This site on hydroxymyristoyl-ACP dehydratase asks a binder to satisfy two kinds of chemistry at once. An exposed strand edge offers backbone hydrogen bonds, while the surface beside it is largely hydrophobic, with charged residues along its borders. All structures and binding effects described here come from computation, not experiment.

The target sequence is: MSIRLTEEEVSEILPQKVPFKFVKDVIELNIEEKYIQAHQMFSNDEFFFEGHFPGNPIVPGVLMIESMAQTSLILLTKVLNIAISEAYLVKIKETTFYNVVRPNEDIFITSIQMIQKAGFWEVTLKIKDKNGKKVARSSLLLKAETN

The starting design, a 70-residue minibinder, is: HDDDDEVLRSEEVIIERDGEVVAIVRIALARDPDGNRLVRLEIDFFGRDARDLDLMFRLMEIDRRFLPDL

In silico complex, binder last:
Amino acid sequence: MSIRLTEEEVSEILPQKVPFKFVKDVIELNIEEKYIQAHQMFSNDEFFFEGHFPGNPIVPGVLMIESMAQTSLILLTKVLNIAISEAYLVKIKETTFYNVVRPNEDIFITSIQMIQKAGFWEVTLKIKDKNGKKVARSSLLLKAETN
Amino acid sequence: HDDDDEVLRSEEVIIERDGEVVAIVRIALARDPDGNRLVRLEIDFFGRDARDLDLMFRLMEIDRRFLPDL
């Protein structure tokens, strides 16, 4: 069973608020399949574009990682039925950036796999633009406070 | 496969807060066998509270030296 989360619903879930909320809305969340697809767009007026880079604005790679981290934490905490504050990112195991993202470009963050190993959760995600162009891929190691 | 990529430039940065290590960052600009450029990144965080706004800004400063070269 798939659900959507509106921009307001995502804002209520995430502890991060504007300007550090980097998931706009969730297009699809399927708890049984351990699957999420989120949508983000960094608007032209985001504060960090003034310095990154003058005359050549691009989204910082670390903020695209933050989009993937926020997406993976929504997925994990919904799958485990716990509050978002009860999970956290431990490690960015492997991230690859293939292409830059510019202001006002829509990106789609999709989980590829979520597995549990040795008390940790590994979520692998990819980012593509609206035309299917490859932007990034990452494996994130998360921990849940269940004790 | 990542082993087939040619590393063009790389850095390892140890990030400290109050004399304690809070993150280790490994970042590289590479070229795949087809000649396409890519950036690889790995971060170890030390402590649950390591990820805060200050660390995020410090990571952005490292990132800015690599991402524009894609």

The binder pairs its third strand with the target's edge from V90 to F97 and lays its helix across target F20, F53 and P60 through E66. Each step is compared with the reference, the best design so far, which is initially the starting one.

Step 1, D44F+F45L, gives weaker predicted binding. Both mutations lie in the binder's pairing strand. F44 still touches target K91 but cannot form the aspartate's salt bridge, and L45 keeps its backbone bond to target V90 but no longer reaches I92. Either loss could be responsible.

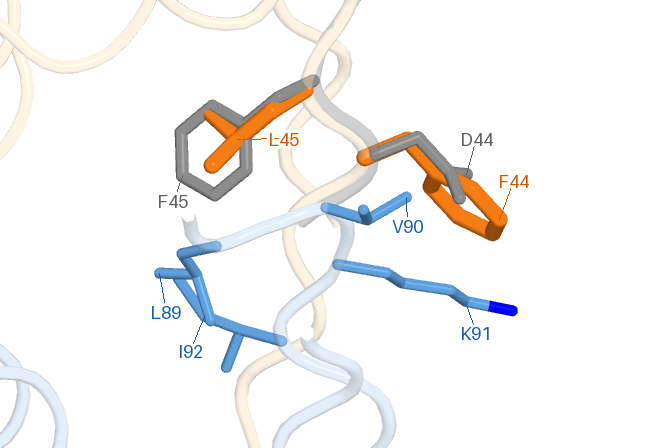
Close-up of D44F+F45L with target L89, V90, K91 and I92, showing old side chains in gray, new ones in orange and target residues in blue. These views use one predicted model apiece and draw its polar contacts as dashes; some don't hold up in repeat predictions, and the text doesn't count them.

In step 2, E12R+R51Y+D63V, computed binding goes down. Binder position 12, in the first strand, makes no steady contact either way. In the binder's loop, Y51 replaces a salt bridge to target E66 with a hydrogen bond and packing. In its helix, V63 cannot hydrogen-bond to the backbone of target G61 and V62 as aspartate does, a plausible cost.

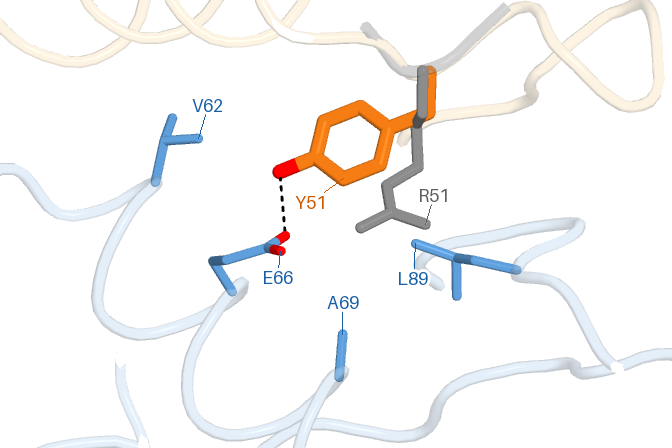
Close-up of R51Y with target V62, E66, A69 and L89.

Step 3, E42R+F45G+M60Y, is predicted to be strongly deleterious. Binder R42 puts a positive charge where glutamate paired with target K91, and G45 gives up both the packing on target L89, V90 and I92 and the backbone bond. The helix's Y60 leaves target V62 and L63 for H52, keeping P60. The damage probably has several sources.

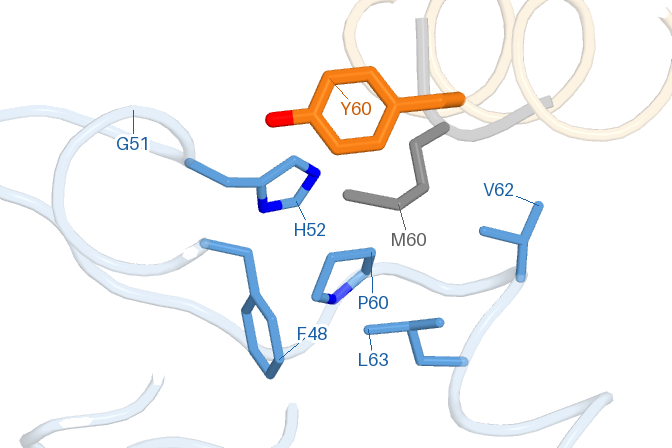
Close-up of M60Y with target H52, P60, V62 and L63.

With R40D+L59Y in step 4, the design ranks worse. On the binder's strand, D40 gains a hydrogen bond to target T96, which arginine only grazes. On the helix, Y59 packs on target V62 as leucine does, but binder F57 loses target F20. The larger ring may shift the helix.

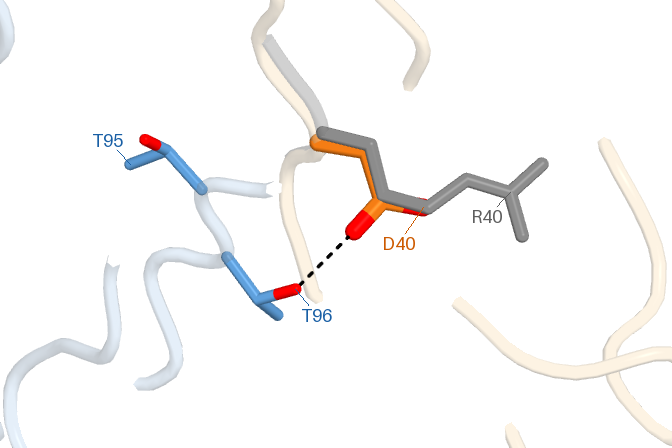
Close-up of R40D with target T95 and T96.

Predicted binding is much weaker in step 5, I43L+L59E. Binder L43 still packs on target I92, but the backbone bonds from positions 43 and 45 disappear. Leucine lacks the beta branching that favors strands, and E59 sets a charge against hydrophobic target V62, so both mutations are suspects.

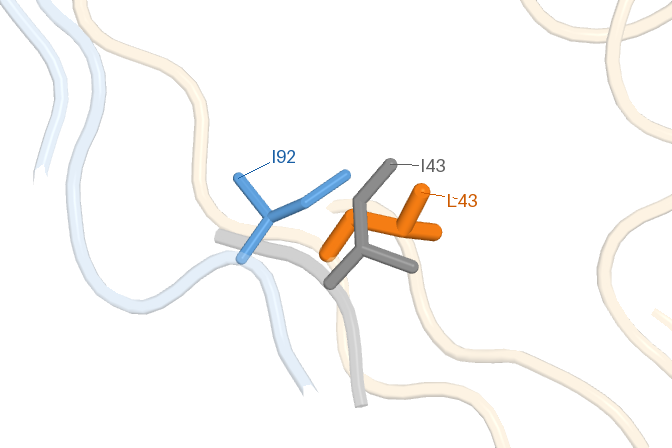
Close-up of I43L with target I92.

Step 6, R40F alone, is expected to reduce affinity. The ring packs on target T96, but farther along the binder, D44 loses its salt bridge to target K91 and R48 loses target S85 and Y88. The added packing apparently does not pay for these disturbances.

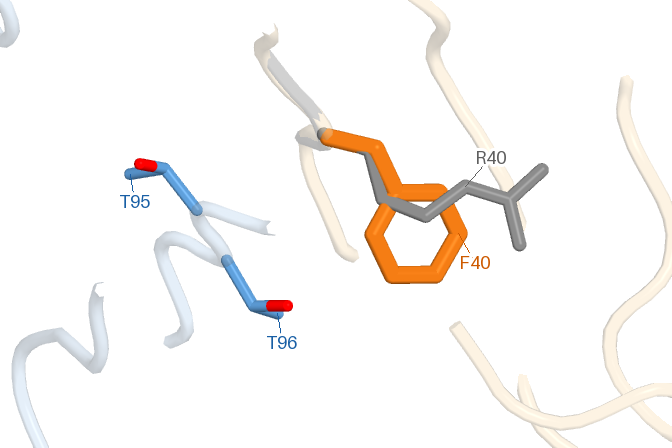
Close-up of R40F with target T95 and T96.

Step 7, D2A+D44Y, ranks worse. Alanine in the binder's N-terminal loop removes a like charge near target E94, which ought to help. However, Y44 forfeits the salt bridge to target K91, and neighboring binder F45 loses its hold on target V90. As in step 1, a ring seems a poor substitute for this aspartate.

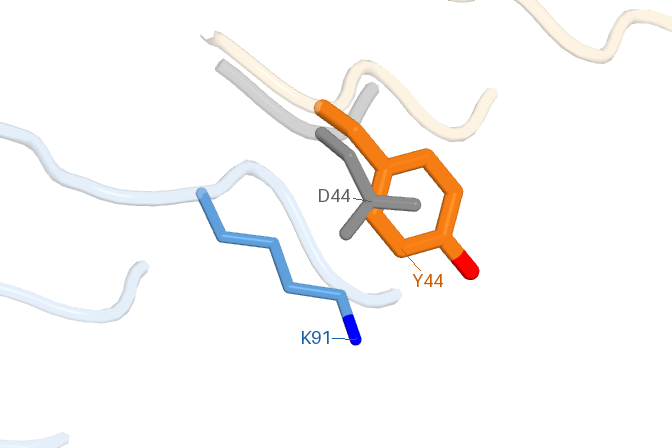
Close-up of D44Y with target K91.

For step 8, E42N+R51E+D63N, computed binding goes down sharply. Binder N42 trades the salt bridge with target K91 for a hydrogen bond to the E94 backbone. Binder E51 faces target E66 with a like charge, and N63 loses the bonds to the backbone of target G61 and V62. Repulsion and a loosened helix could both contribute.

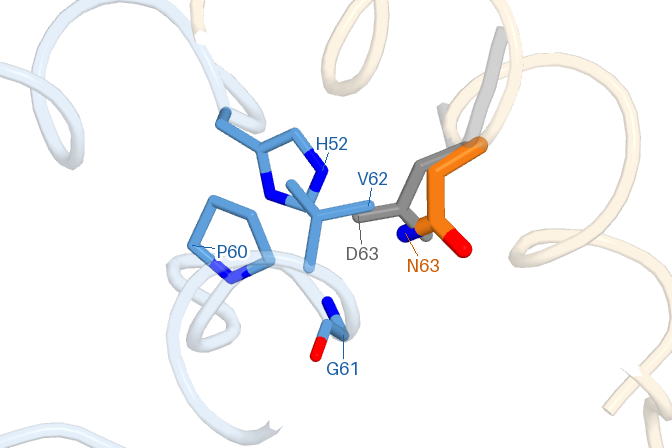
Close-up of D63N with target H52, P60, G61 and V62.

Step 9, L70N, is predicted to be deleterious. The binder's terminal leucine packs on target F97 through V100, whereas asparagine only brushes V100. Binder L67 also loses target I58 and P60, suggesting that the hydrophobic tail holds the end of the helix down.

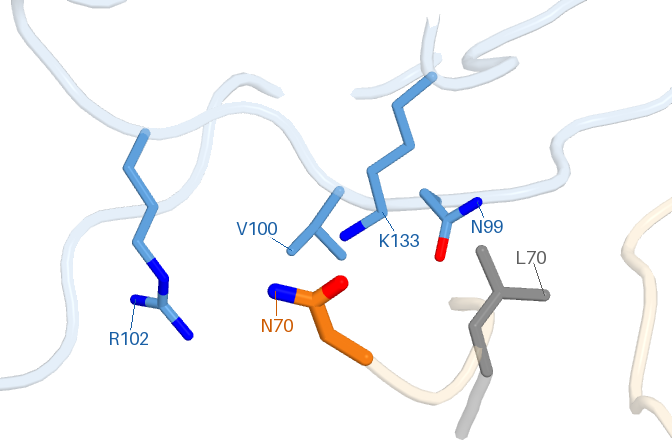
Close-up of L70N, with the old binder laid onto the new pose, beside target N99, V100, R102 and K133.

Step 10, R40N+E42D, gives stronger predicted binding. Binder N40 hydrogen-bonds to target T96, and D42 exchanges the K91 salt bridge for a bond to the backbone of target E94. Between them, binder L41 gains packing and another hydrogen bond with target T95. Short polar side chains may let the strands settle closer, though neither mutation is tested alone. Both enter the reference.

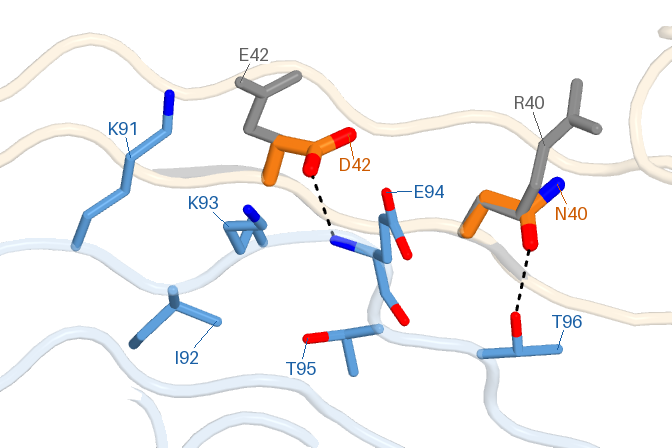
Close-up of R40N+E42D with target K91 through T96.

In step 11, L41T+D42E, the design ranks far worse. Binder E42 recovers the salt bridge to target K91 but gives up the E94 backbone bond. Binder T41 keeps target I65 while losing leucine's packing on T95 and F97. Since the starting design accommodates E42, that lost hydrophobic packing is probably much of the cost.

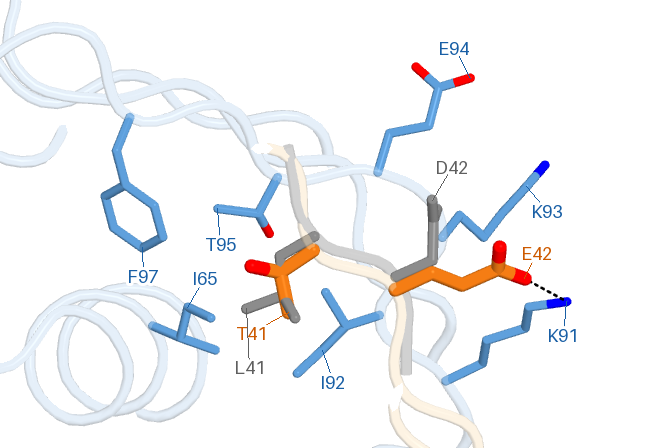
Close-up of L41T+D42E with target I65, K91, E94, T95 and F97.

Step 12, F45M+F57V+D63Q, is expected to reduce affinity greatly. Binder M45 preserves the phenylalanine's contacts and adds target K91. The visible losses are on the helix, where V57 falls short of target F20 and F47, and Q63 keeps the backbone bond to target V62 but not G61.

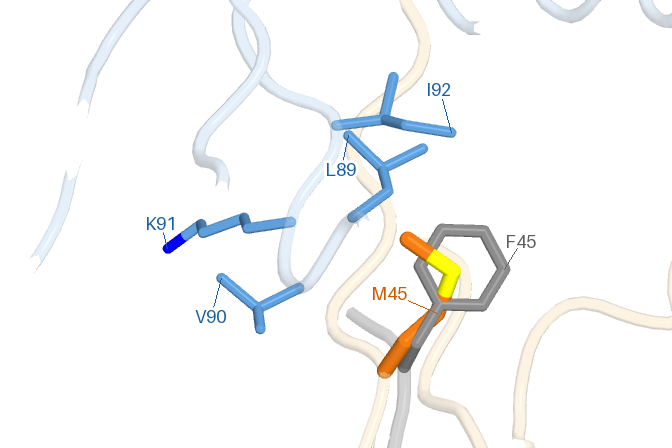
Close-up of F45M with target L89, V90, K91 and I92.

Computed binding goes up in step 13, R51Y alone. In place of arginine's salt bridge, the tyrosine hydrogen-bonds to target E66 and packs against it, while retaining L89. Binder M56 and M60 gain target V62 and L63, respectively. A ring with a polar tip seems to suit this mixed patch, which suggests that step 2 suffered from its other mutations, although the background differs. Y51 joins the reference.

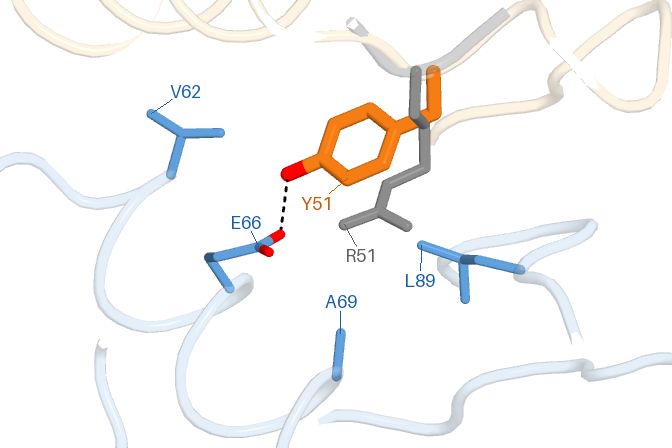
Close-up of R51Y with target V62, E66, A69 and L89.

Step 14, R48Y, gives weaker predicted binding. This binder loop residue keeps target Y88 but loses the salt bridge to E145 and the bond to the S85 backbone. Contacts from binder L41, D42 and D44 also thin out, so the rigid ring may unsettle the adjoining strand.

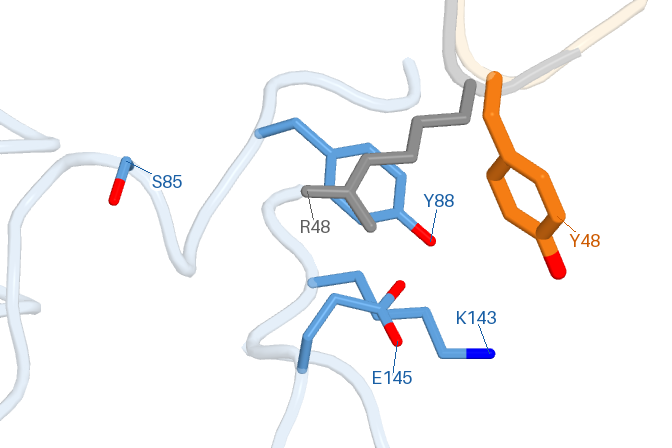
Close-up of R48Y with target S85, Y88, K143 and E145.

Step 15, I43V+R48K+R64A, is expected to enhance affinity. Binder V43, still beta-branched, keeps its backbone bond and packing with target I92. Binder K48 retains target Y88 and the E145 salt bridge but not S85, and the helix's A64 still touches target F53. No new contact explains the gain, and all three mutations pass into the reference together.

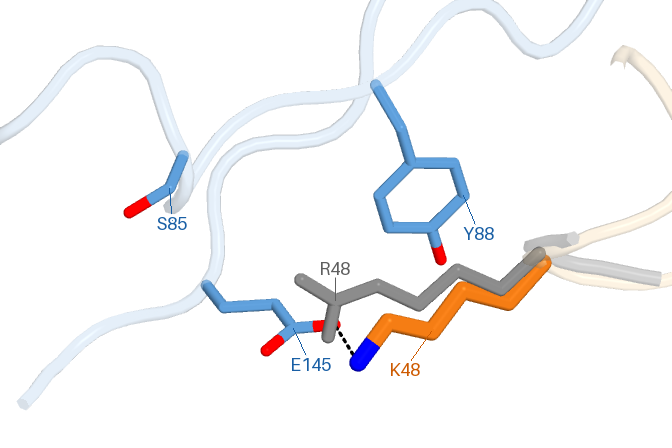
Close-up of R48K with target S85, Y88 and E145.

Step 16, K48M+L53F, is predicted to be neutral. Binder M48 keeps target Y88 without the salt bridge, and the binder's new F53, in the helix, packs on target F20 as leucine does. Either the salt bridge matters little or the two mutations offset each other. The reference is unchanged.

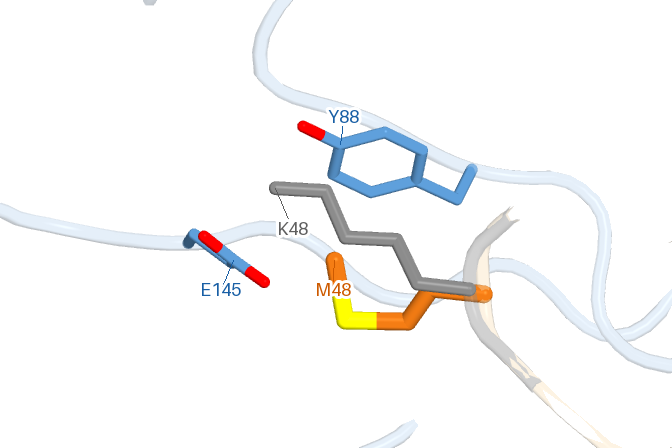
Close-up of K48M with target Y88 and E145.

The best design is that of step 15, carrying R40N+E42D+I43V+R48K+R51Y+R64A. Its modelled interface is confident, and its predicted binding is far stronger than the starting design's.

Its sequence is: HDDDDEVLRSEEVIIERDGEVVAIVRIALARDPDGNRLVNLDVDFFGKDAYDLDLMFRLMEIDARFLPDL

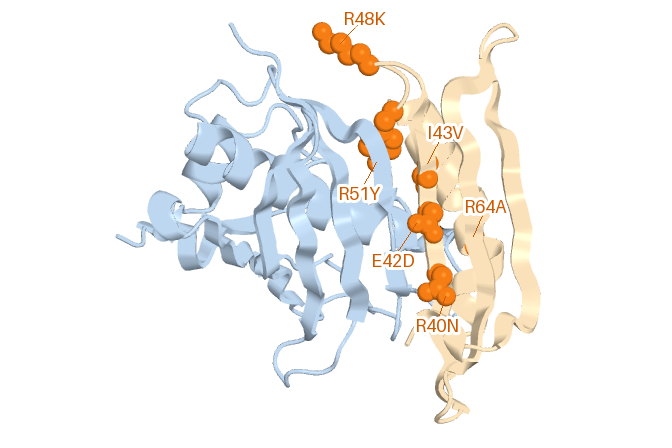
The whole final complex, with the target in pale blue, the binder in pale orange and side chains that differ from the start as orange spheres.

For this target, the predictions favor a strand paired through binder positions 39, 41, 43 and 45, with hydrophobic side chains facing target I65, L89, I92 and F97: leucine at 41, a beta-branched residue at 43 and a large nonpolar one at 45. Between these, they favor short polar residues, with binder N40, D42 and D44 meeting target T96, the E94 backbone and K91. In the binder's loop, they favor tyrosine at 51 against target E66 and L89, and a flexible chain at 48 over target Y88.

On the binder's helix and tail, the favored pattern keeps F57 on target F20 and F47, nonpolar residues at 59 and 60 over target V62, D63 bonded to the backbone of target G61 and V62, and L70 against target F97 through V100. Alanine suffices at binder position 64. The predictions argue against rings at binder positions 40, 44 and 48, an acid facing target E66, and shrunken or polar replacements for the hydrophobic anchors. Only the preferences at 40, 48, 51 and 70 have support from single mutations, and the rest are inferred from combinations and contacts.